# Side-chain replacements in a minibinder against a DUF86 domain-containing protein

The target was a DUF86 domain-containing protein, and the site was a largely helical surface on which nonpolar side chains lay among many acidic ones. Structures and changes in binding were all predicted by computation, and none was measured.

Target sequence: MYSQRAMGRVEIIRKKIEFINNIVDEKGSVTEALEDEQNARAAILMHLTVIAEQFDKLLHSGELDILSNFEKEDIKGSYELRNFIAHDYEGIDFYIVEEVINERLPIIYNGAIEALK

Starting binder sequence: MSSRFFWLILRLRYKARKLLKNKDLSFEEFERYVRSVALSSSDDDDDDFARFLRSPEFVREMERLFKRIKSA

Backbone model:
Amino acid sequence: MYSQRAMGRVEIIRKKIEFINNIVDEKGSVTEALEDEQNARAAILMHLTVIAEQFDKLLHSGELDILSNFEKEDIKGSYELRNFIAHDYEGIDFYIVEEVINERLPIIYNGAIEALK
Amino acid sequence: MSSRFFWLILRLRYKARKLLKNKDLSFEEFERYVRSVALSSSDDDDDDFARFLRSPEFVREMERLFKRIKSA
């Protein structure tokens, strides 16, 4: 069994992925959502940042058991993307963000769901 | 595509953009650079990983990236 704190962090991960999915659905596609620089793009990038920070906090608190529900490369990659958002925002290639949303977020989401059962 | 290779490709997109913008490299020179970065970033001496970096699949992804950056 995982601690309440570890469960709470994974719950945040699940919720932020659902928020991204809702924004994408509202805009019609990932491409269209990321083209909305003013609103949808900013929200999506912030949610990705929060997801990465939850993984980082889990790592630094030693919650390795709950992290076994996720691939190590997704944990590492999410934090690397967070660093691009925080430090090189003008250099972000939105195509890369789109590929993360399409190819990796569903896998991460399933890991969060499994962890929370 | 495995999560390891997915994130490798994405990291290379970020790193290669500046290189190709500022240098007139042939595809072969670009390919050599990308392989050296990928190998130096890995702590694994995995023969399967090294084989993937020379595979037709990897070459096709590198060609796609090269064309996309050059056309931008």

The site included the target's helical residues L81, F84, Y95, I96 and V100, with acids on the helices (E73, D74, E80, E99, E103) and in loops (E71, D88, D93). The 72-residue binder met it with helix 1, which carried the altered positions from 3 to 17, and helix 4, which carried those from 65 to 69. Throughout, any residue cited with a number of 71 or higher is the target's. Each mutant was made from, and compared with, the best design so far, called the working design.

## Helix 1 and the nonpolar patch

Once S to N at position 3, R to K at position 4 and L to D at position 10 were made, the predicted interaction was undermined. Binder S3 had hydrogen-bonded to target E71, R4 had rested on E73 and L10 on I96, but the mutant could not be placed reliably. A carboxylate facing I96 was a plausible cause, though it was not tested alone.

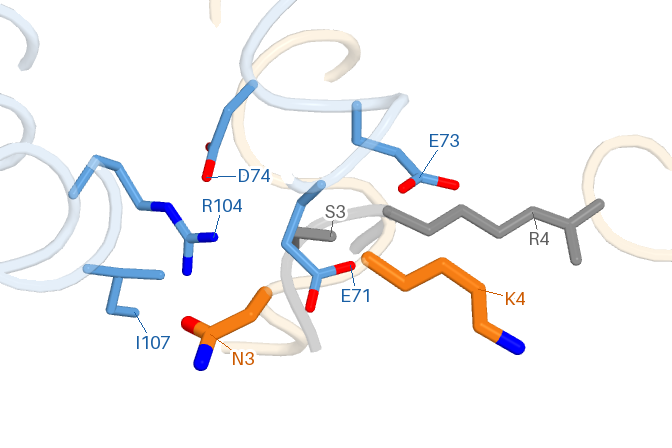
S to N at position 3 and R to K at position 4 near target E71 and E73, with old side chains gray, new ones orange and target residues blue. Throughout, dashed lines are the polar contacts of just the one model drawn; the text follows the consensus of the predictions, so the two can differ.

Introduced together, L to D at position 10 and Y to W at position 14 were a predicted setback for binding. Binder L10 and Y14 had lain against target I96 and F84, and again no dependable arrangement emerged. The recurrence cast suspicion on D10 without clearing the bulky W14.

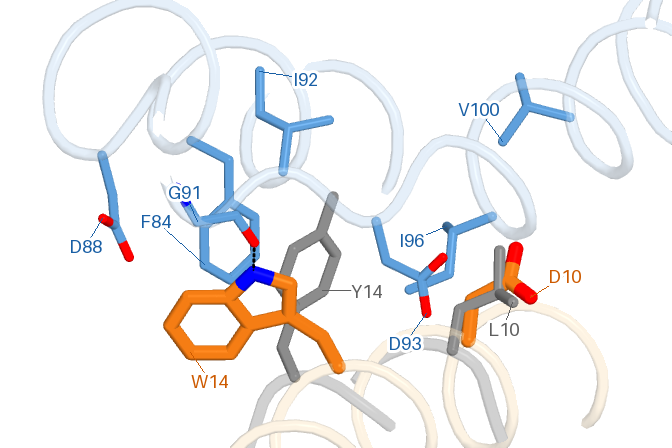
Y to W at position 14 and L to D at position 10, with target F84, I92 and I96.

Against the working design, Y to M at position 14 with L to F at position 65 won on predicted binding by a wide margin. Binder M14 kept the contact with target F84 and added I96, perhaps because a flexible nonpolar chain could settle between them. F65 grazed D93, where L65 had made no lasting contact. Binder R13 left Y95 and paired with E99, and R17 came against D93. Both replacements were carried forward.

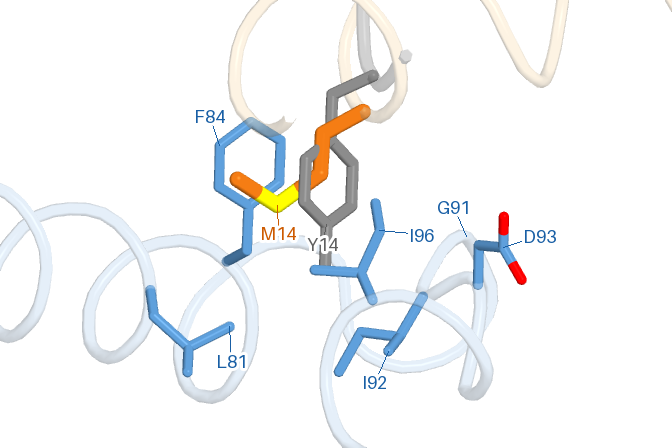
Y to M at position 14, with target L81, F84 and I96.

As for M to I at position 14, the binder ended up with weaker predicted binding. Isoleucine still touched target F84 but lost I96. Nonpolar character alone thus seemed insufficient, and the longer, unbranched methionine probably supplied the necessary reach.

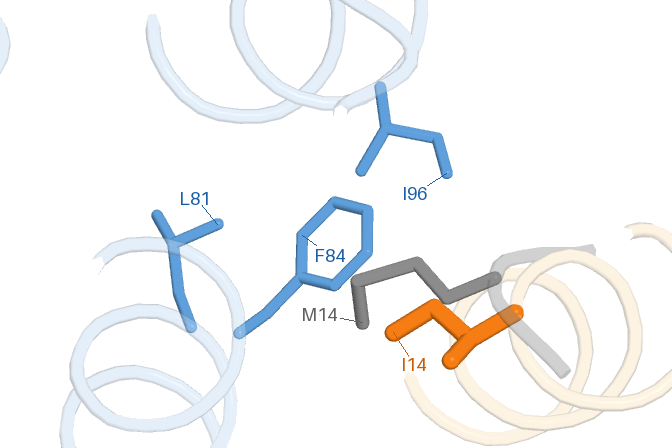
M to I at position 14, with target L81, F84 and I96.

## Helix 1 and the acidic rim

After R to Q at position 13, the binder was predicted to bind more tightly. Arginine had lain against target I96 and formed a salt bridge with E99, whereas glutamine only brushed I96. These contacts did not explain the gain. The mutant became the working design.

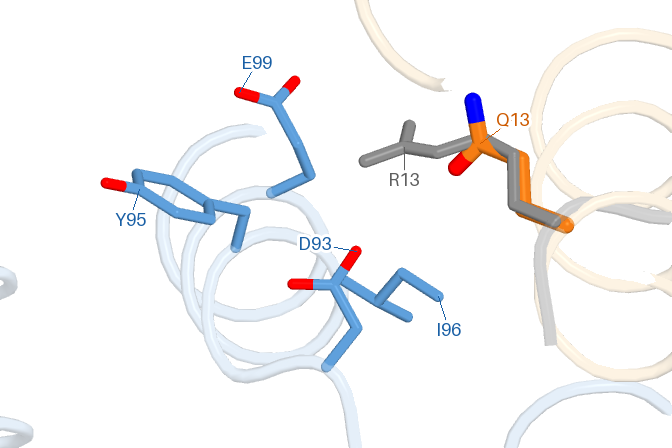
R to Q at position 13, with target D93, I96 and E99.

Once R to E at position 11 and R to K at position 17 were made, the modelled interaction was severely undermined. Binder R11 had formed salt bridges with target E73 and E80, whereas E11 put a negative charge beside E80. K17 exchanged arginine's D93 contact and hydrogen bond to the G91 backbone for a contact with G91 and a bond to the I92 backbone. Repulsion and the loss of D93 could both have contributed.

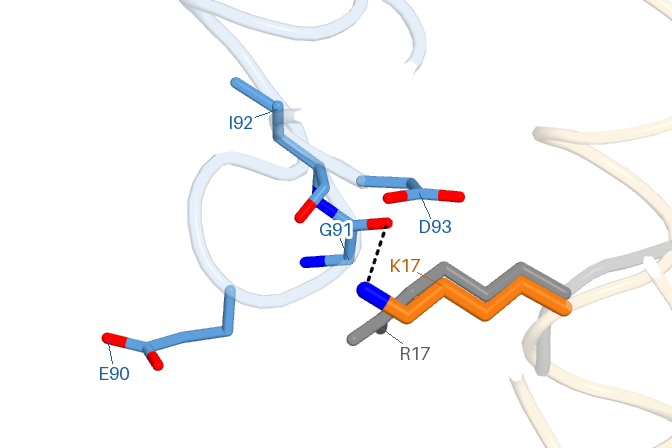
R to K at position 17, with target G91, I92 and D93.

Introduced into this binder, I to D at position 9, L to F at position 10 and Q to E at position 13 were a major predicted setback. Binder F10 reached target E80 and L81 as well as I96. However, D9 grazed the nonpolar I96, where I9 had made no stable contact, and E13 sat near the like-charged D93. The binder shifted, and its R17 and R68 both lost D93. The added acids seemed the likelier culprits on so acidic a surface.

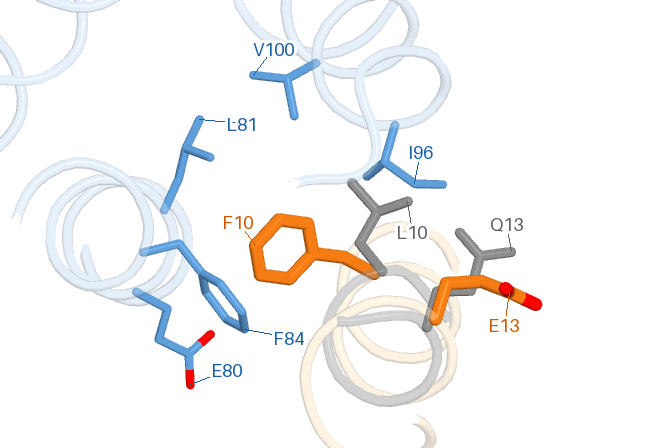
L to F at position 10 and Q to E at position 13, with target E80, L81 and I96.

Against the working design, L to F at position 10, M to Q at position 14 and I to Q at position 69 lost on computed binding. Binder F10 spread from target I96 onto E80, L81 and F84, and position 69 still only skimmed D93. Q14 kept F84 but lost I96, as I14 had, which may have outweighed any benefit from the ring.

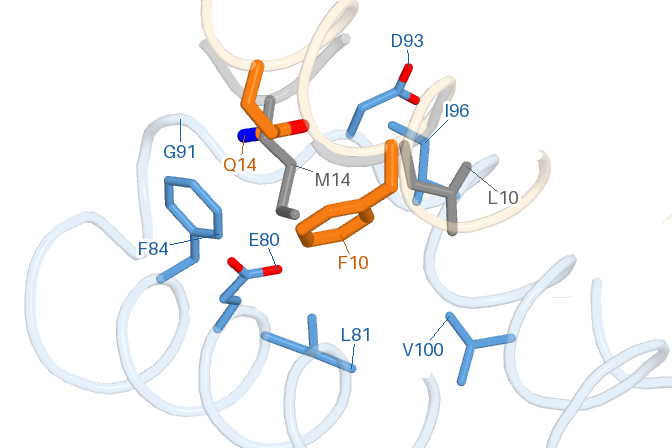
L to F at position 10 and M to Q at position 14, with target L81, F84 and I96.

As for R to L at position 11, the binder was predicted to bind about as well as before, and the replacement was not retained. Leucine stayed against target E80 but gave up the salt bridges to E73 and E80. Their loss may have been offset by relief of repulsion from target K76 and by new contacts of binder M14 with I92 and D93. A positive charge at position 11 appeared dispensable.

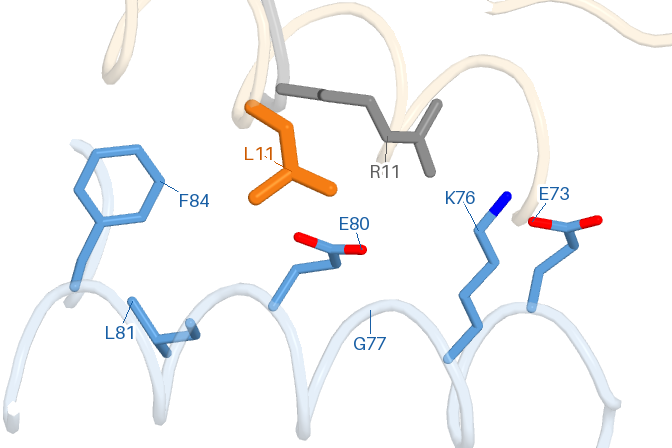
R to L at position 11, with target E73, K76 and E80.

## The D93 loop and the helix bearing E99

After F to Y at position 6, R to Q at position 68 and I to R at position 69, the binder was expected to bind far more loosely. Binder F6 had nestled among target E99, V100, E103 and R104, whereas Y6 touched only I96 and E99 in a displaced complex. Q68 hydrogen-bonded to Y95, and R69 took over the D93 salt bridge from R68. Preserving that charge pair was evidently not enough.

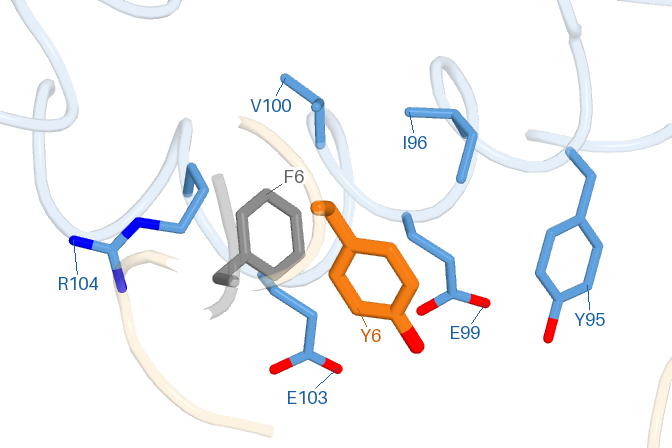
F to Y at position 6, with target E99, V100, E103 and R104.

Once R to A at position 17 and R to K at position 68 were made, the predicted interaction was greatly weakened. Binder A17 lacked arginine's hydrogen bond to the target G91 backbone and scarcely reached D93 or I96. K68 kept Y95 but lost the D93 salt bridge despite its charge. A new pairing of binder K21 with E90 apparently did not compensate for the looser hold on the loop.

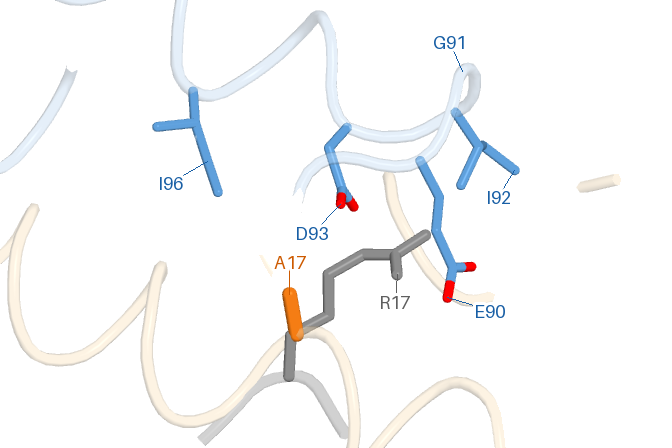
R to A at position 17, with target G91, D93 and I96.

Introduced together, F to Y at position 6, R to L at position 17 and R to Q at position 68 were a large setback for modelled binding. The binder moved, and its Y6 again lost target V100, E103 and R104. L17 lay against D88 and G91 instead of D93, and Q68 made only glancing contact with the loop. With both regions disturbed, no single cause could be assigned.

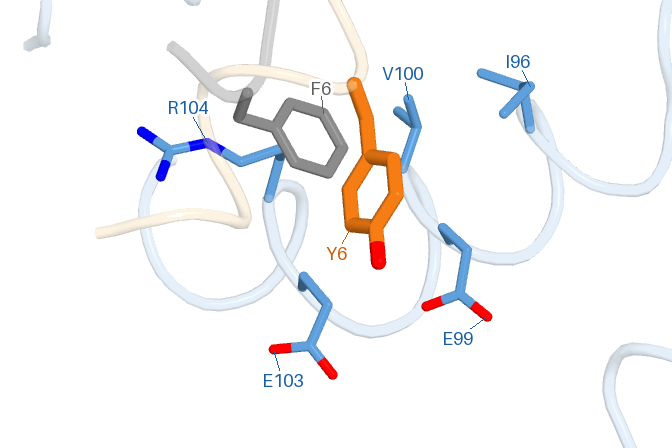
F to Y at position 6, with target I96, E99 and V100.

## The central face of helix 1 and adjoining helix 4

Against the working design, L to I at position 10 with F to L at position 65 was predicted to lose on binding. Binder I10 touched target I96 as leucine had, while L65 gave up a faint contact with D93, and binder R17 lost its bond to G91. These modest changes did not clearly account for the result.

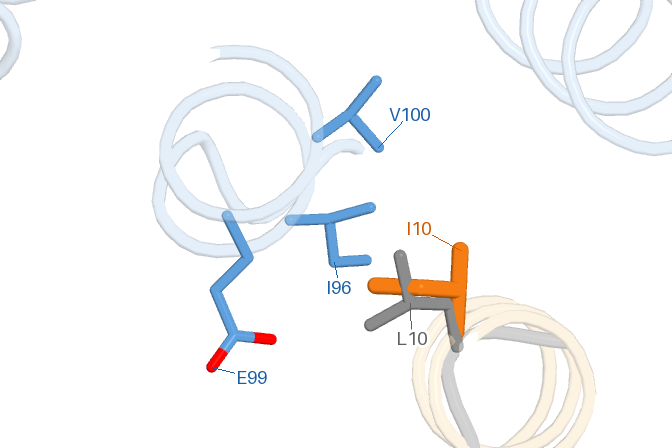
L to I at position 10, with target I96, E99 and V100.

As for L to F at position 10, R to I at position 11 and Q to R at position 13, the binder ended up with much better predicted binding. Binder F10 spanned target L81, I96 and V100, where leucine had met only I96. I11 traded arginine's salt bridges for contact with F84 while keeping E80, R13 regained E99, and M14 extended to I92 and D93. Fuller coverage of the nonpolar patch was a plausible explanation, although no replacement could be credited alone. F10 had appeared in mutants predicted to be weaker and Q13 had earlier beaten R13, so context probably mattered. All three were carried forward.

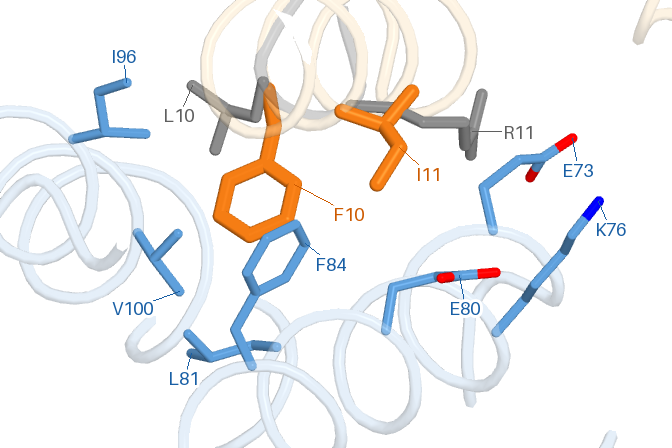
L to F at position 10 and R to I at position 11, with target L81, F84, I96 and V100.

After F to Y at position 6 alone, the binder was predicted to bind more loosely. Tyrosine kept target E103 and R104, but hydrogen bonds to the backbone of E99 and V100 took the place of packing against them. The hydroxyl apparently suited this niche less well than a plain ring, consistent with the earlier Y6 mutants.

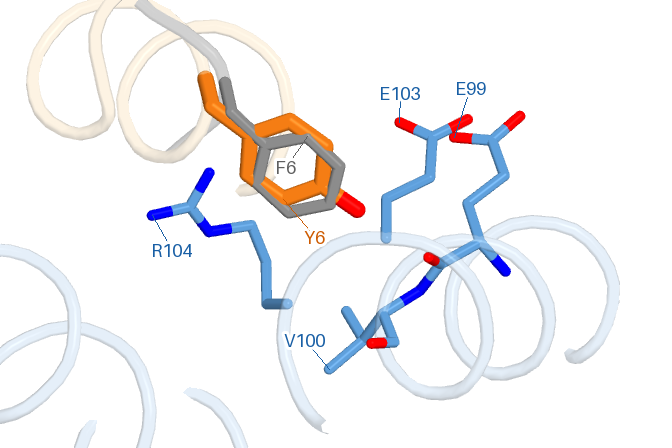
F to Y at position 6, with target E99, V100, E103 and R104.

Once R to G at position 17 was made, the computed interaction was sharply undermined. Arginine had lain along target D93 and formed a salt bridge with it, whereas glycine made no persistent contact and may also have loosened the helix. Binder I11 lost F84, and F65 lost the contact it had by then made with I96. This single replacement supported the role of R17 suggested by the K, A and L mutants.

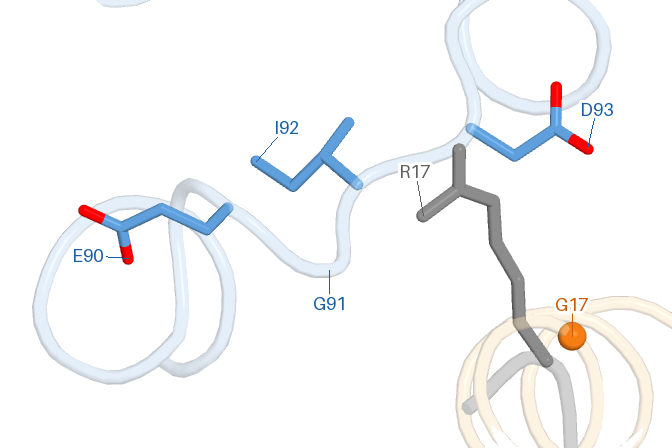
R to G at position 17, with target G91, I92 and D93.

Introduced into this binder, R to Y at position 4, R to K at position 13 and F to M at position 65 were a severe predicted setback. Binder Y4 still met target E73, and K13 kept both I96 and the E99 salt bridge. M65, however, only grazed I96, on which F65 had rested. Binder I11 lost F84 and R17 its salt bridge to D93, so the damage may have been partly indirect.

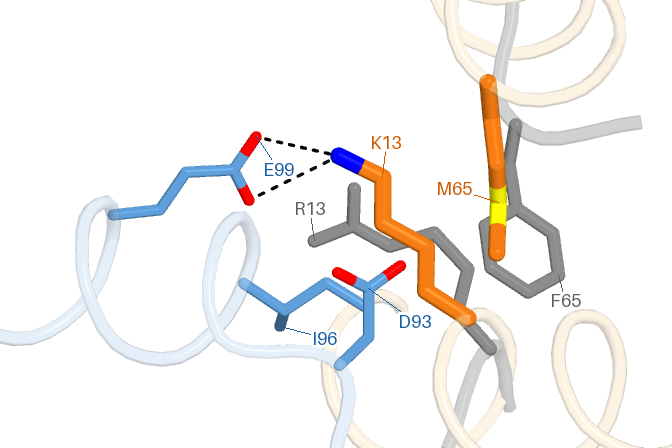
R to K at position 13 and F to M at position 65, with target D93, I96 and E99.

Against the working design, F to N at position 6 with F to A at position 10 lost heavily on modelled binding. The two rings had together covered target L81, I96, V100 and the niche by E103 and R104, and without them no credible complex was obtained. A small polar side chain and a methyl group presumably could not fill that space.

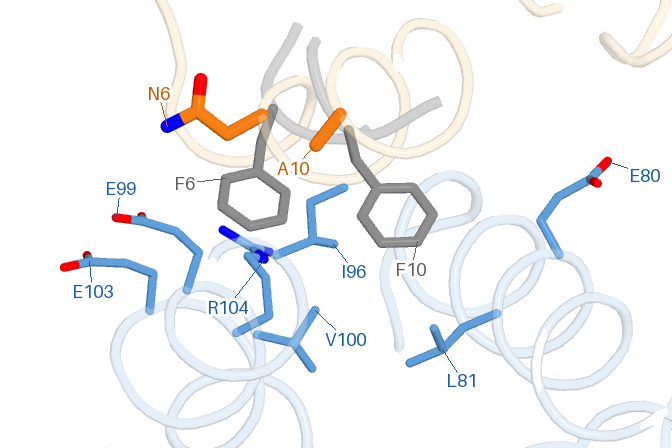
F to A at position 10 and F to N at position 6, with target L81, I96, V100 and R104.

## The complex and the preferences of the site

The best design overall differed from the start by F10, I11, M14 and F65. Its interface was modelled with confidence, and it was predicted to bind far better than the starting binder.

Final binder sequence: MSSRFFWLIFILRMKARKLLKNKDLSFEEFERYVRSVALSSSDDDDDDFARFLRSPEFVREMERFFKRIKSA

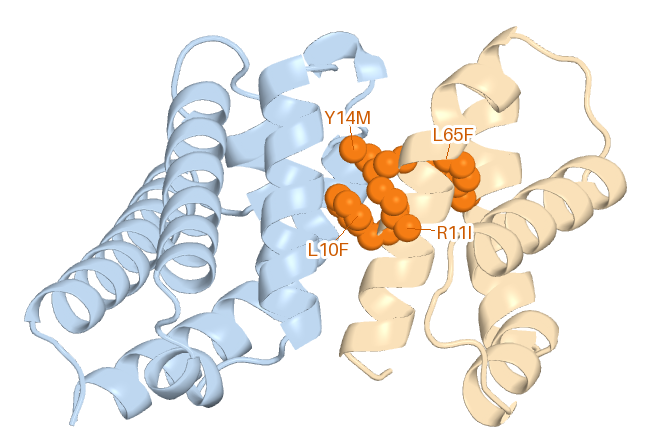
The whole final complex, with the target pale blue, the binder pale orange and side chains that differ from the start as orange spheres.

The predictions favored a nonpolar face on binder helix 1, with phenylalanine at position 6 against target V100, E103 and R104, and flexible methionine at position 14 reaching both F84 and I96. Phenylalanine at position 10 over L81, I96 and V100 was favored in combination with I11 and R13, and F65 on helix 4 added to the cover of I96. Binder W7 lay against E73, D74, G77, V100 and R104 but was never varied.

Around this core, the predictions favored arginine at position 17 facing target D93, and probably at position 68 too, although that position was never changed alone. Charge pairing seemed optional at positions 11 and 13. The features to avoid were added acids at positions 9, 10, 11 and 13 (all tested only in combination), tyrosine at position 6, removal of the rings at positions 6 and 10, side chains at position 14 that missed I96, and loss of R17.